The surface covered by this nanobody (VHH) consists of two helical stretches and a short loop near the N-terminus of its target, a core-binding (CB) domain-containing protein from Parabacteroides. Aliphatic side chains lie there among charged and polar ones.

Target sequence, possibly a single domain of the protein: MRNKDFCILMLEQEKQKRSNGDESTADLYRATRNHFATFVRERGKSGLLGDVTQDVVQEFIRYLKGKKLRVNSVNSYISNLRAMYNRACRGWKGRPEERPFEGMQLQR

Starting binder sequence: EVQLLESGGGEVQPGGSLRLSCAASGFTLSDYLMSWYRQAPGKQREWVSTIYDEVLIFYAESVKGRFTISRDNAKNTLYLQMSSLRAEDTAVYYCAKGRGFSVDLEGLDADYWGQGTLVTVKP

Modelled complex:
């Protein structure tokens, strides 16, 4: 199995949710994917799943906060990013040991 | 019926430019990952670039900064703008449609291919 681009893996999950009729979850996954893909391109980051480190996640959180988004929206995007990351990593034997979302605190 | 028709290949001098087109029919181009591949004589088919939308755009390292993938959804057409062409860019270029949700950028999981268009970069 290959280390794949995370945004492509999120697109797969978005399409799966939409094909199952879960349009609201698919829309949330698409919005999360778009924010992360834009962040990766604007900040020159690697988009590969294995390169999503704790530092990258913290930078993404700061990136979202700089966009004048509501706290609930930021929290929703980060929660969905974590869910899609964990799903993308299921069964991946080459995954790094680092847990990029461990100990993460969301704003209230 | 899915069809992919490439055009725009030809001969060009080093440093020159070409724009390849791939007219798609039988499906909505914007619903799928769309890619360019190339195959030089005696070599394996090589991934060049993939696009899904304005933010999901990927390039092989060998073409970054020189090639630009784009699409026109109203015309259902994929493009590859090639500039600063080199002798090693000489190849048959193929348009490819990605399968459903499953994709692998380096070994693209394509289900349909065009017939190709030849690009020759002369010495």
């Amino acid at each position: 199995m290959r280390n794949k681009d995370f945004c492509i893996l999120m697109l797969e999950q978005e399409k799966q949710k939409r094909s199952n009729g879960d349009e609201s979850t698919a829309d949330l996954y698409r919005a999360t994917r778009n924010h992360f893909a834009t962040f990766v391109r604007e900040r020159g980051k690697s988009g590969l799943l294995g390169d999503v480190t704790q530092d990258v996640v913290q930078e993404f959180i700061r990136y979202l906060k700089g966009k004048k988004l509501r706290v609930n929206s930021v929290n929703s995007y980060i929660s969905n990013l974590r869910a899609m990351y964990n799903r993308a990593c299921r069964g991946w034997k080459g995954r790094p040991e680092e847990r990029p979302f461990e100990g993460m605190q969301l704003q209230r | 019926e899915v069809q992919l028709l490439e055009s725009g290949g030809g001969e060009v001098q080093p440093g020159g430019s070409l724009r390849l087109s791939c007219a798609a029919s039988g499906f909505t181009l914007s619903d799928y990952l769309m890619s360019w591949y190339r195959q030089a004589p005696g070599k394996q088919r090589e991934w060049v670039s993939t696009i899904y939308d304005e933010v999901l755009i990927f390039y092989a390292e060998s073409v970054k900064g020189r090639f630009t993938i784009s699409r026109d959804n109203a015309k259902n057409t994929l493009y590859l703008q090639m500039s600063s062409l080199r002798a090693e860019d000489t190849a048959v270029y193929y348009c490819a449609k990605g399968r459903g949700f499953s994709v692998d950028l380096e070994g693209l999981d394509a289900d349909y291919w065009g017939q190709g268009t030849l690009v020759t970069v002369k010495p």

All structures and binding effects here are computed, not measured. Residues are numbered sequentially along each chain, without an antibody numbering scheme. Each trial edits the best binder so far, called the incumbent, within its binding loops CDR1, CDR2 and CDR3.

## Trial 1: Position 56

The edit p.Leu56Val shortens a CDR2 side chain that rests against target Cys7, Leu11 and Arg33. Once it is in the sequence, predicted affinity is far lower. The variant cannot be placed reliably on the target. Valine branches closer to the backbone and may fail to reach the surface that leucine covers.

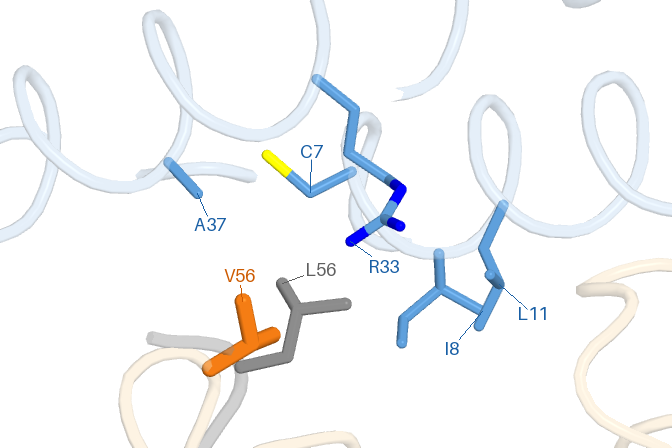
The p.Leu56Val variant is laid onto the incumbent's pose, with the old side chain gray, the new one orange, and target Cys7, Ile8, Leu11, Arg33 and Ala37 blue. Here and below, any dashes link polar atoms that lie close in one sampled model; the text goes by what most predictions agree on, which may be fewer bonds.

## Trial 2: Position 101

In CDR3, p.Phe101Tyr adds a hydroxyl to a ring that lies against target Glu12, Lys15 and Gln16. Computed against the incumbent, the outcome is about flat for binding, and the edit is set aside. Tyrosine keeps the contacts with Lys15 and Gln16 but leaves Glu12, and its hydroxyl appears to find no partner.

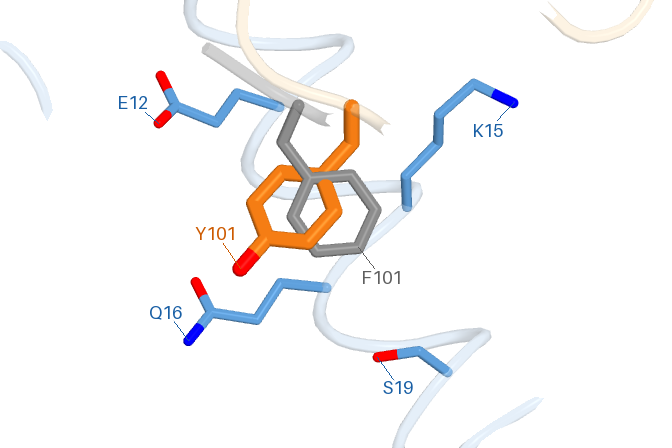
The edit p.Phe101Tyr is shown with target Glu12, Lys15, Gln16 and Ser19.

## Trial 3: Positions 54 and 55

Here p.Glu54Leu accompanies p.Val55Thr in CDR2. Binder Glu54 makes a backbone hydrogen bond to target Arg41, while binder Val55 touches target Ala37. This variant is predicted to bind about the same, so the incumbent stays. The leucine only grazes Arg41, and the threonine hydrogen-bonds to target Asn34. The loss and gain may cancel, or both may matter little.

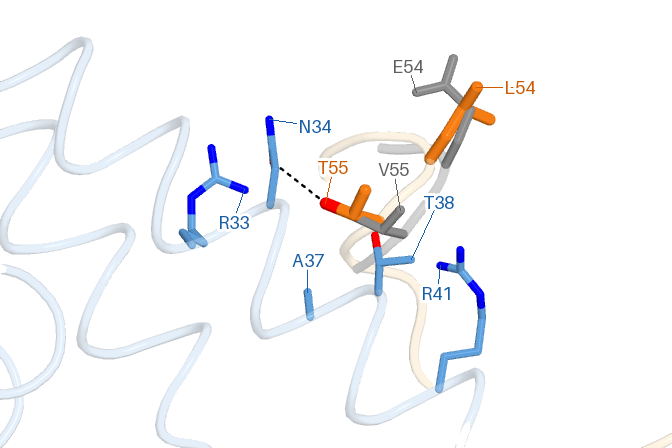
The edits p.Glu54Leu and p.Val55Thr appear near target Asn34, Ala37 and Arg41.

## Trial 4: Position 56

With p.Leu56Trp, a bulky indole replaces the leucine beside target Cys7, Leu11 and Arg33. Once tryptophan is present, affinity is expected to be far lower. No dependable bound arrangement emerges. Since the smaller valine also fares badly, this position probably depends on shape as well as hydrophobicity.

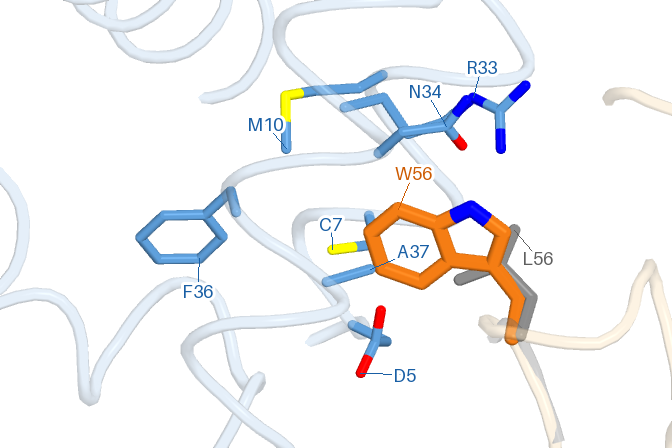
The p.Leu56Trp variant is laid onto the incumbent's pose near target Cys7, Met10, Arg33 and Phe36.

## Trial 5: Position 52

The edit p.Tyr52Phe removes the hydroxyl from a CDR2 tyrosine that lies against target Leu11 and Lys15 and hydrogen-bonds to that lysine. Relative to the incumbent, the computed outcome is negative for binding. The new ring retains only Leu11, the binder shifts, and binder Phe101 now reaches Leu11 too. The hydroxyl's bond to Lys15 probably helps set the binder's position.

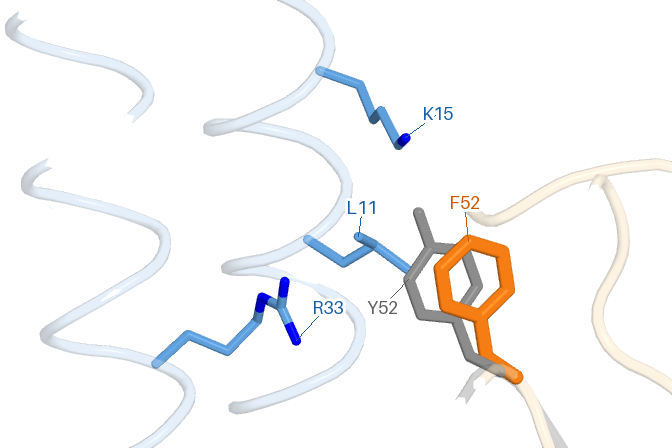
The edit p.Tyr52Phe is shown with target Leu11, Lys15 and Arg33.

## Trial 6: Positions 54, 100, 101 and 103

This trial combines p.Glu54Asp, p.Gly100Ser, p.Phe101Tyr and p.Val103Ala. In the incumbent, Glu54 has its backbone bond to target Arg41, Gly100 has no lasting contact, Phe101 covers target Glu12, Lys15 and Gln16, and Val103 touches target Ile8. The variant is predicted to bind better and becomes the incumbent.

Binder Asp54 keeps the backbone bond, Ser100 brushes target Lys15, and Tyr101 only skims its former partners. Binder Ala103 stays on target Ile8 and adds packing and a backbone hydrogen bond to target Glu12. A smaller side chain may let the loop approach more closely, but no single edit can take the credit.

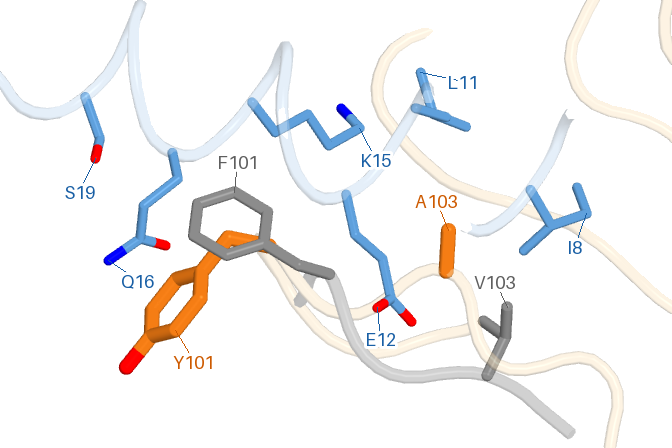
The edits p.Val103Ala and p.Phe101Tyr appear near target Ile8, Glu12, Lys15 and Gln16.

## Trial 7: Position 98

The edit p.Gly98Arg replaces a CDR3 glycine that makes no consistent contact with the target. Once arginine is in the sequence, predicted affinity is higher, and the edit is carried forward.

The arginine does not engage the target either, but contacts change elsewhere. Binder Val55 gains a backbone hydrogen bond to target Arg41, and binder Leu105 settles against target Asp5. Binder Ala103 trades its bond to target Glu12 for one between its own backbone and that of Asp5. Replacing a flexible glycine may favor a different loop shape.

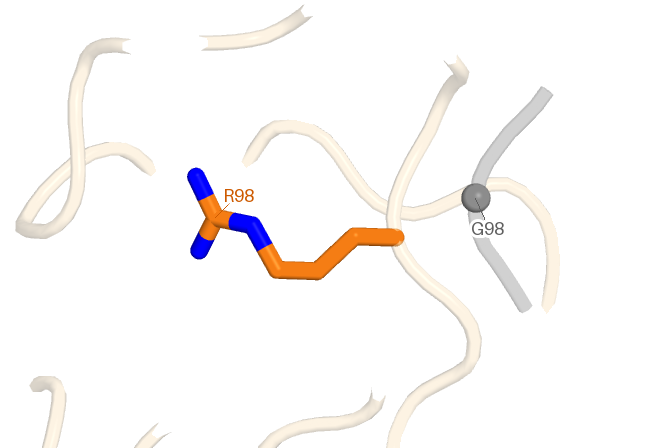
The edit p.Gly98Arg is shown, with no target residue close enough to draw.

## Trial 8: Positions 29 and 104

The edits are p.Leu29Phe in CDR1 and p.Asp104Glu in CDR3. Binder Leu29 has no stable target contact, and binder Asp104 just reaches target Lys4. Computed against the incumbent, the outcome is positive for binding, and both edits are kept.

Binder Glu104 now lies against Lys4, Phe29 stays out of the interface, and Leu105 leaves target Asp5. The longer acidic side chain plausibly reaches the positive lysine more easily, although an indirect contribution from Phe29 cannot be excluded.

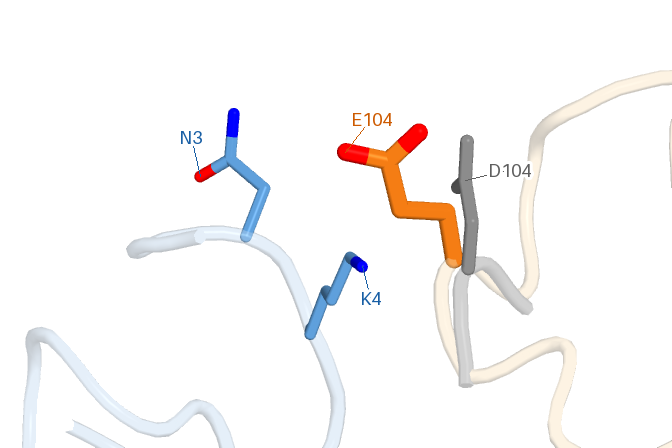
The edit p.Asp104Glu is shown with target Asn3 and Lys4.

## Trial 9: Positions 101 and 103

Here p.Tyr101Phe removes a hydroxyl and p.Ala103Ser adds one. In the incumbent, Tyr101 touches target Glu12, while Ala103 sits among target Lys4, Ile8 and Leu9 and bonds to the backbone of target Asp5. This variant is predicted to bind worse. Both new residues keep the same partners, so the contacts do not explain the decline.

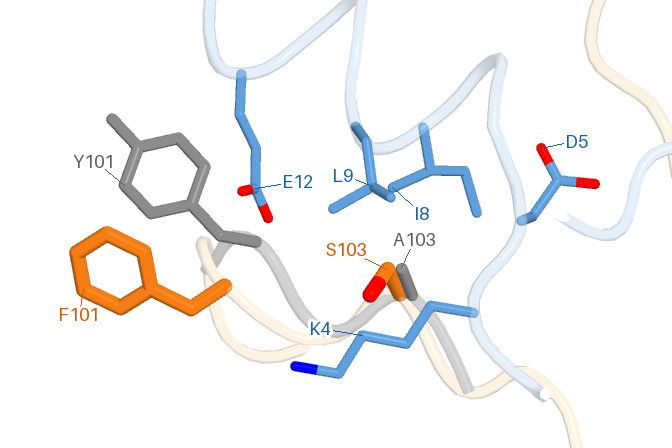
The edits p.Tyr101Phe and p.Ala103Ser appear with target Lys4, Asp5, Ile8, Leu9 and Glu12.

## Trial 10: Position 110

The edit p.Ala110Pro alters a CDR3 residue with no persistent target contact. Once proline is in place, predicted affinity is essentially unchanged, and the incumbent stands. Proline also stays off the target, and the loop apparently tolerates its restricted backbone.

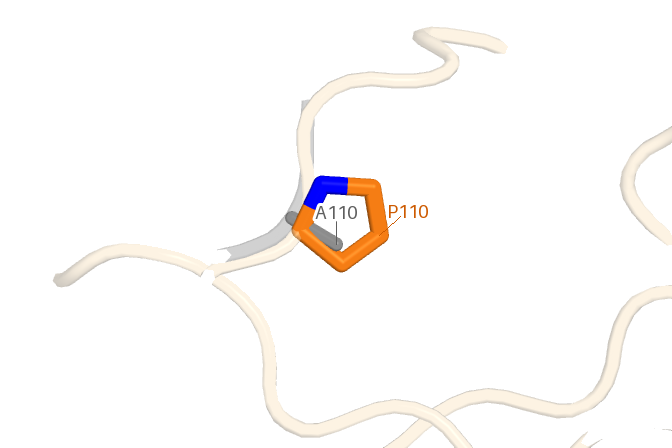
The edit p.Ala110Pro is shown, with no target residue near enough to include.

## Trial 11: Positions 33, 55, 101 and 103

This trial joins p.Leu33Met, p.Val55Thr, p.Tyr101Arg and p.Ala103Asn. Binder Leu33, in CDR1, touches target Ile8, and Val55 engages target Asn34 and Arg41. Binder Tyr101 meets target Glu12, and Ala103 holds its place by target Lys4, Asp5, Ile8 and Leu9. Against the incumbent, the computed outcome is strongly negative for binding.

The methionine keeps Ile8, the threonine hydrogen-bonds to Asn34, and the arginine hardly meets Glu12. The asparagine bonds to Lys4 and touches Glu12 but gives up Ile8, Leu9 and the Asp5 backbone bond. Binder Tyr52 also loses its bond to target Lys15. These losses probably outweigh gains elsewhere, such as binder Glu104 reaching target Arg2, though no edit is isolated.

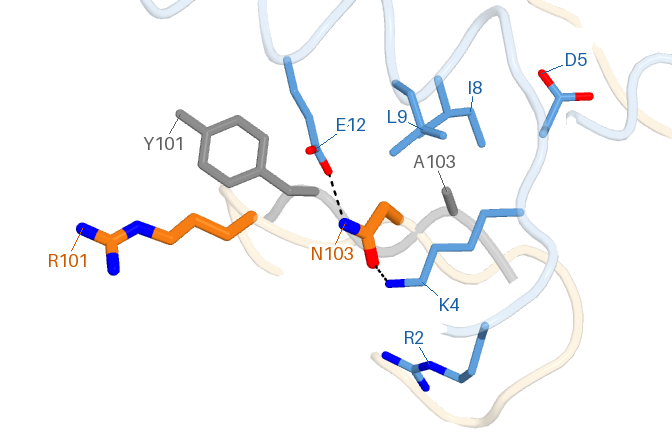
The edits p.Ala103Asn and p.Tyr101Arg appear near target Lys4, Asp5, Ile8, Leu9 and Glu12.

## Trial 12: Positions 52 and 103

The edits p.Tyr52Ala and p.Ala103Tyr exchange two binder side chains: the ring on target Leu11 and Lys15, and the methyl among target Lys4, Ile8 and Leu9. The variant is predicted to bind far worse.

Binder Ala52 scarcely reaches Leu11. Binder Tyr103 lies on target Ile8 and Glu12 without the backbone bond to Asp5, while binder Leu33 and Tyr101 lose their packing. The likely reading is that one edit leaves a gap and the other pushes CDR3 out of position.

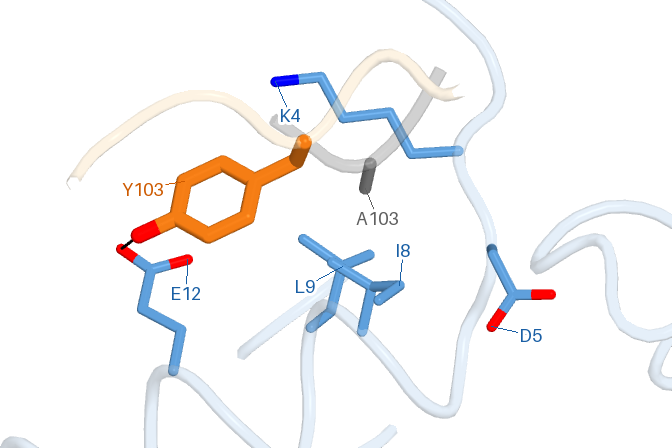
The edit p.Ala103Tyr is shown with target Lys4, Asp5, Ile8, Leu9 and Glu12.

## Trial 13: Position 105

The edit p.Leu105Arg puts a charge where the incumbent's CDR3 leucine rests on target Ile8. Once it is in the sequence, modelled affinity is lower. The arginine leaves Ile8, forms a salt bridge with target Asp5 and hydrogen-bonds to the backbone of target Ser46. Binder Val55 also moves from target Asn34 to Ala37. Polar contacts must compete with water, so they may not repay the lost hydrophobic packing.

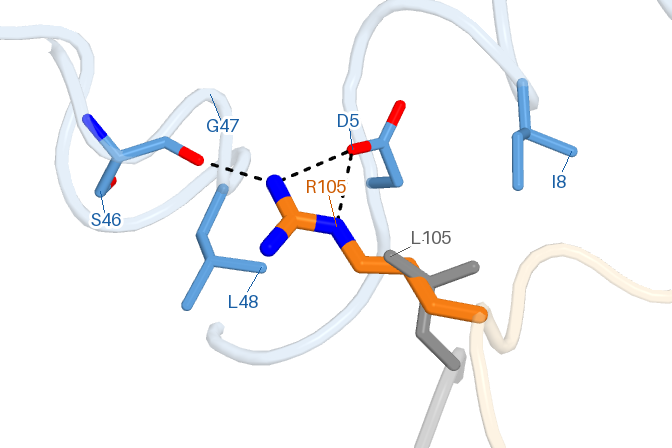
The edit p.Leu105Arg appears near target Asp5, Ile8 and Ser46.

## Trial 14: Positions 55 and 56

Here p.Val55Thr accompanies p.Leu56Phe. Binder Val55 engages target Asn34 and Arg41, while in this incumbent Leu56 only lightly contacts target Cys7, Ile8, Leu11, Arg33 and Ala37. Computed against the incumbent, the outcome is sharply negative for binding. The bound arrangement is too uncertain to read. Threonine was tolerated in trial 3, in a different background, so the rigid phenyl ring is the likelier cause.

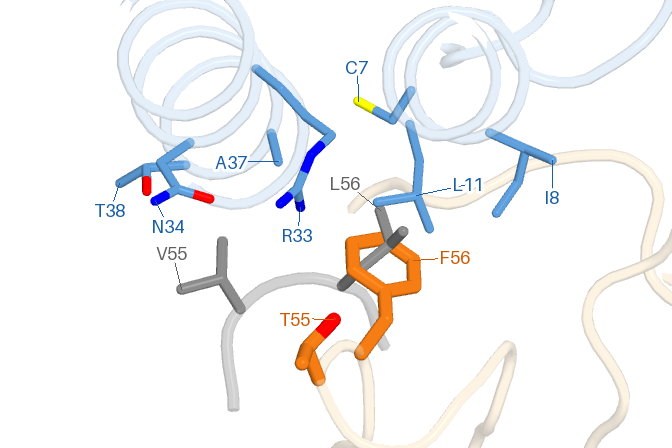
The edits p.Val55Thr and p.Leu56Phe appear near target Cys7, Leu11, Arg33, Asn34 and Ala37.

## Trial 15: Positions 52 and 55

The edits p.Tyr52Ile and p.Val55Leu replace the tyrosine on target Leu11 and Lys15 and the valine by target Asn34 and Arg41. This variant is expected to bind far worse. There is no trustworthy model of its contacts. Isoleucine lacks both ring and hydroxyl, which fits the other losses at position 52, although the longer leucine may contribute.

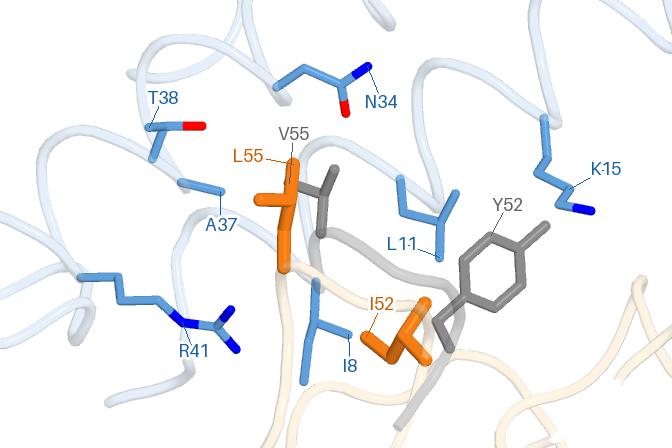
The edits p.Tyr52Ile and p.Val55Leu appear near target Leu11, Lys15, Asn34 and Arg41.

## Trial 16: Positions 58 and 104

The edit p.Phe58Gln replaces a CDR2 ring lying on target Asp5 and Ile8, and p.Glu104Gly removes the side chain beside target Lys4. Once both are in the sequence, predicted affinity is far lower. The binder has no well-defined placement on the target. Lost cover over Ile8, lost contact with Lys4 and a more flexible CDR3 could each be responsible.

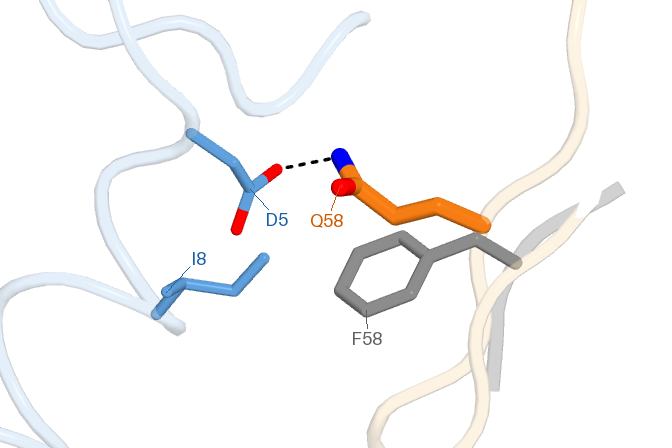
The edit p.Phe58Gln is shown with target Asp5 and Ile8.

## What this target wants from a binder

The best design is the incumbent from trial 8, predicted to bind far better than the start. It carries p.Leu29Phe, p.Glu54Asp, p.Gly98Arg, p.Gly100Ser, p.Phe101Tyr, p.Val103Ala and p.Asp104Glu.

Final binder sequence: EVQLLESGGGEVQPGGSLRLSCAASGFTFSDYLMSWYRQAPGKQREWVSTIYDDVLIFYAESVKGRFTISRDNAKNTLYLQMSSLRAEDTAVYYCAKRRSYSAELEGLDADYWGQGTLVTVKP

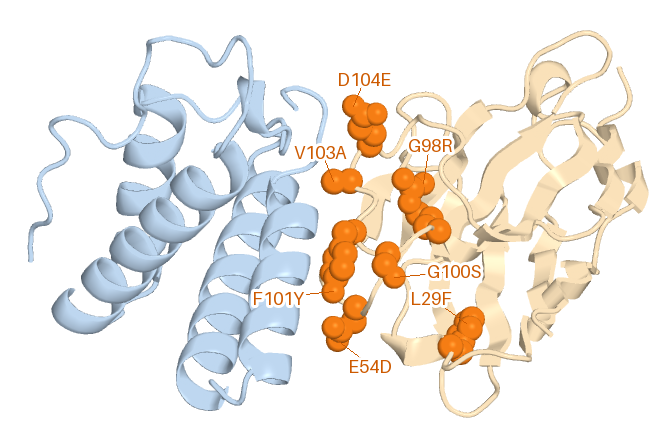
The whole final complex shows the target in pale blue, the binder in pale orange, and side chains that differ from the start as orange spheres.

The predictions favor hydrophobic cover over target Ile8, supplied by binder Leu33, Phe58, Ala103 and Leu105. They favor tyrosine at binder position 52, whose ring meets target Leu11 and whose hydroxyl can bond to target Lys15, a lysine also held by the backbone of binder Asp31. Nearby, binder Val55 engages target Asn34 and Arg41, and leucine remains preferred at binder position 56 despite its light contacts.

In CDR3, the favored combination has a small Ala103 bonded backbone to backbone with target Asp5, an acidic Glu104 against target Lys4, and Tyr101 on target Glu12. Binder Arg98 appears to help indirectly.

The predictions argue against resizing binder Leu56, replacing Tyr52, or trading the hydrophobic contact of Leu105 for a salt bridge. Larger or polar residues at binder position 103, and removal of the Phe58 ring, also look unfavorable, although that evidence comes only from combined edits.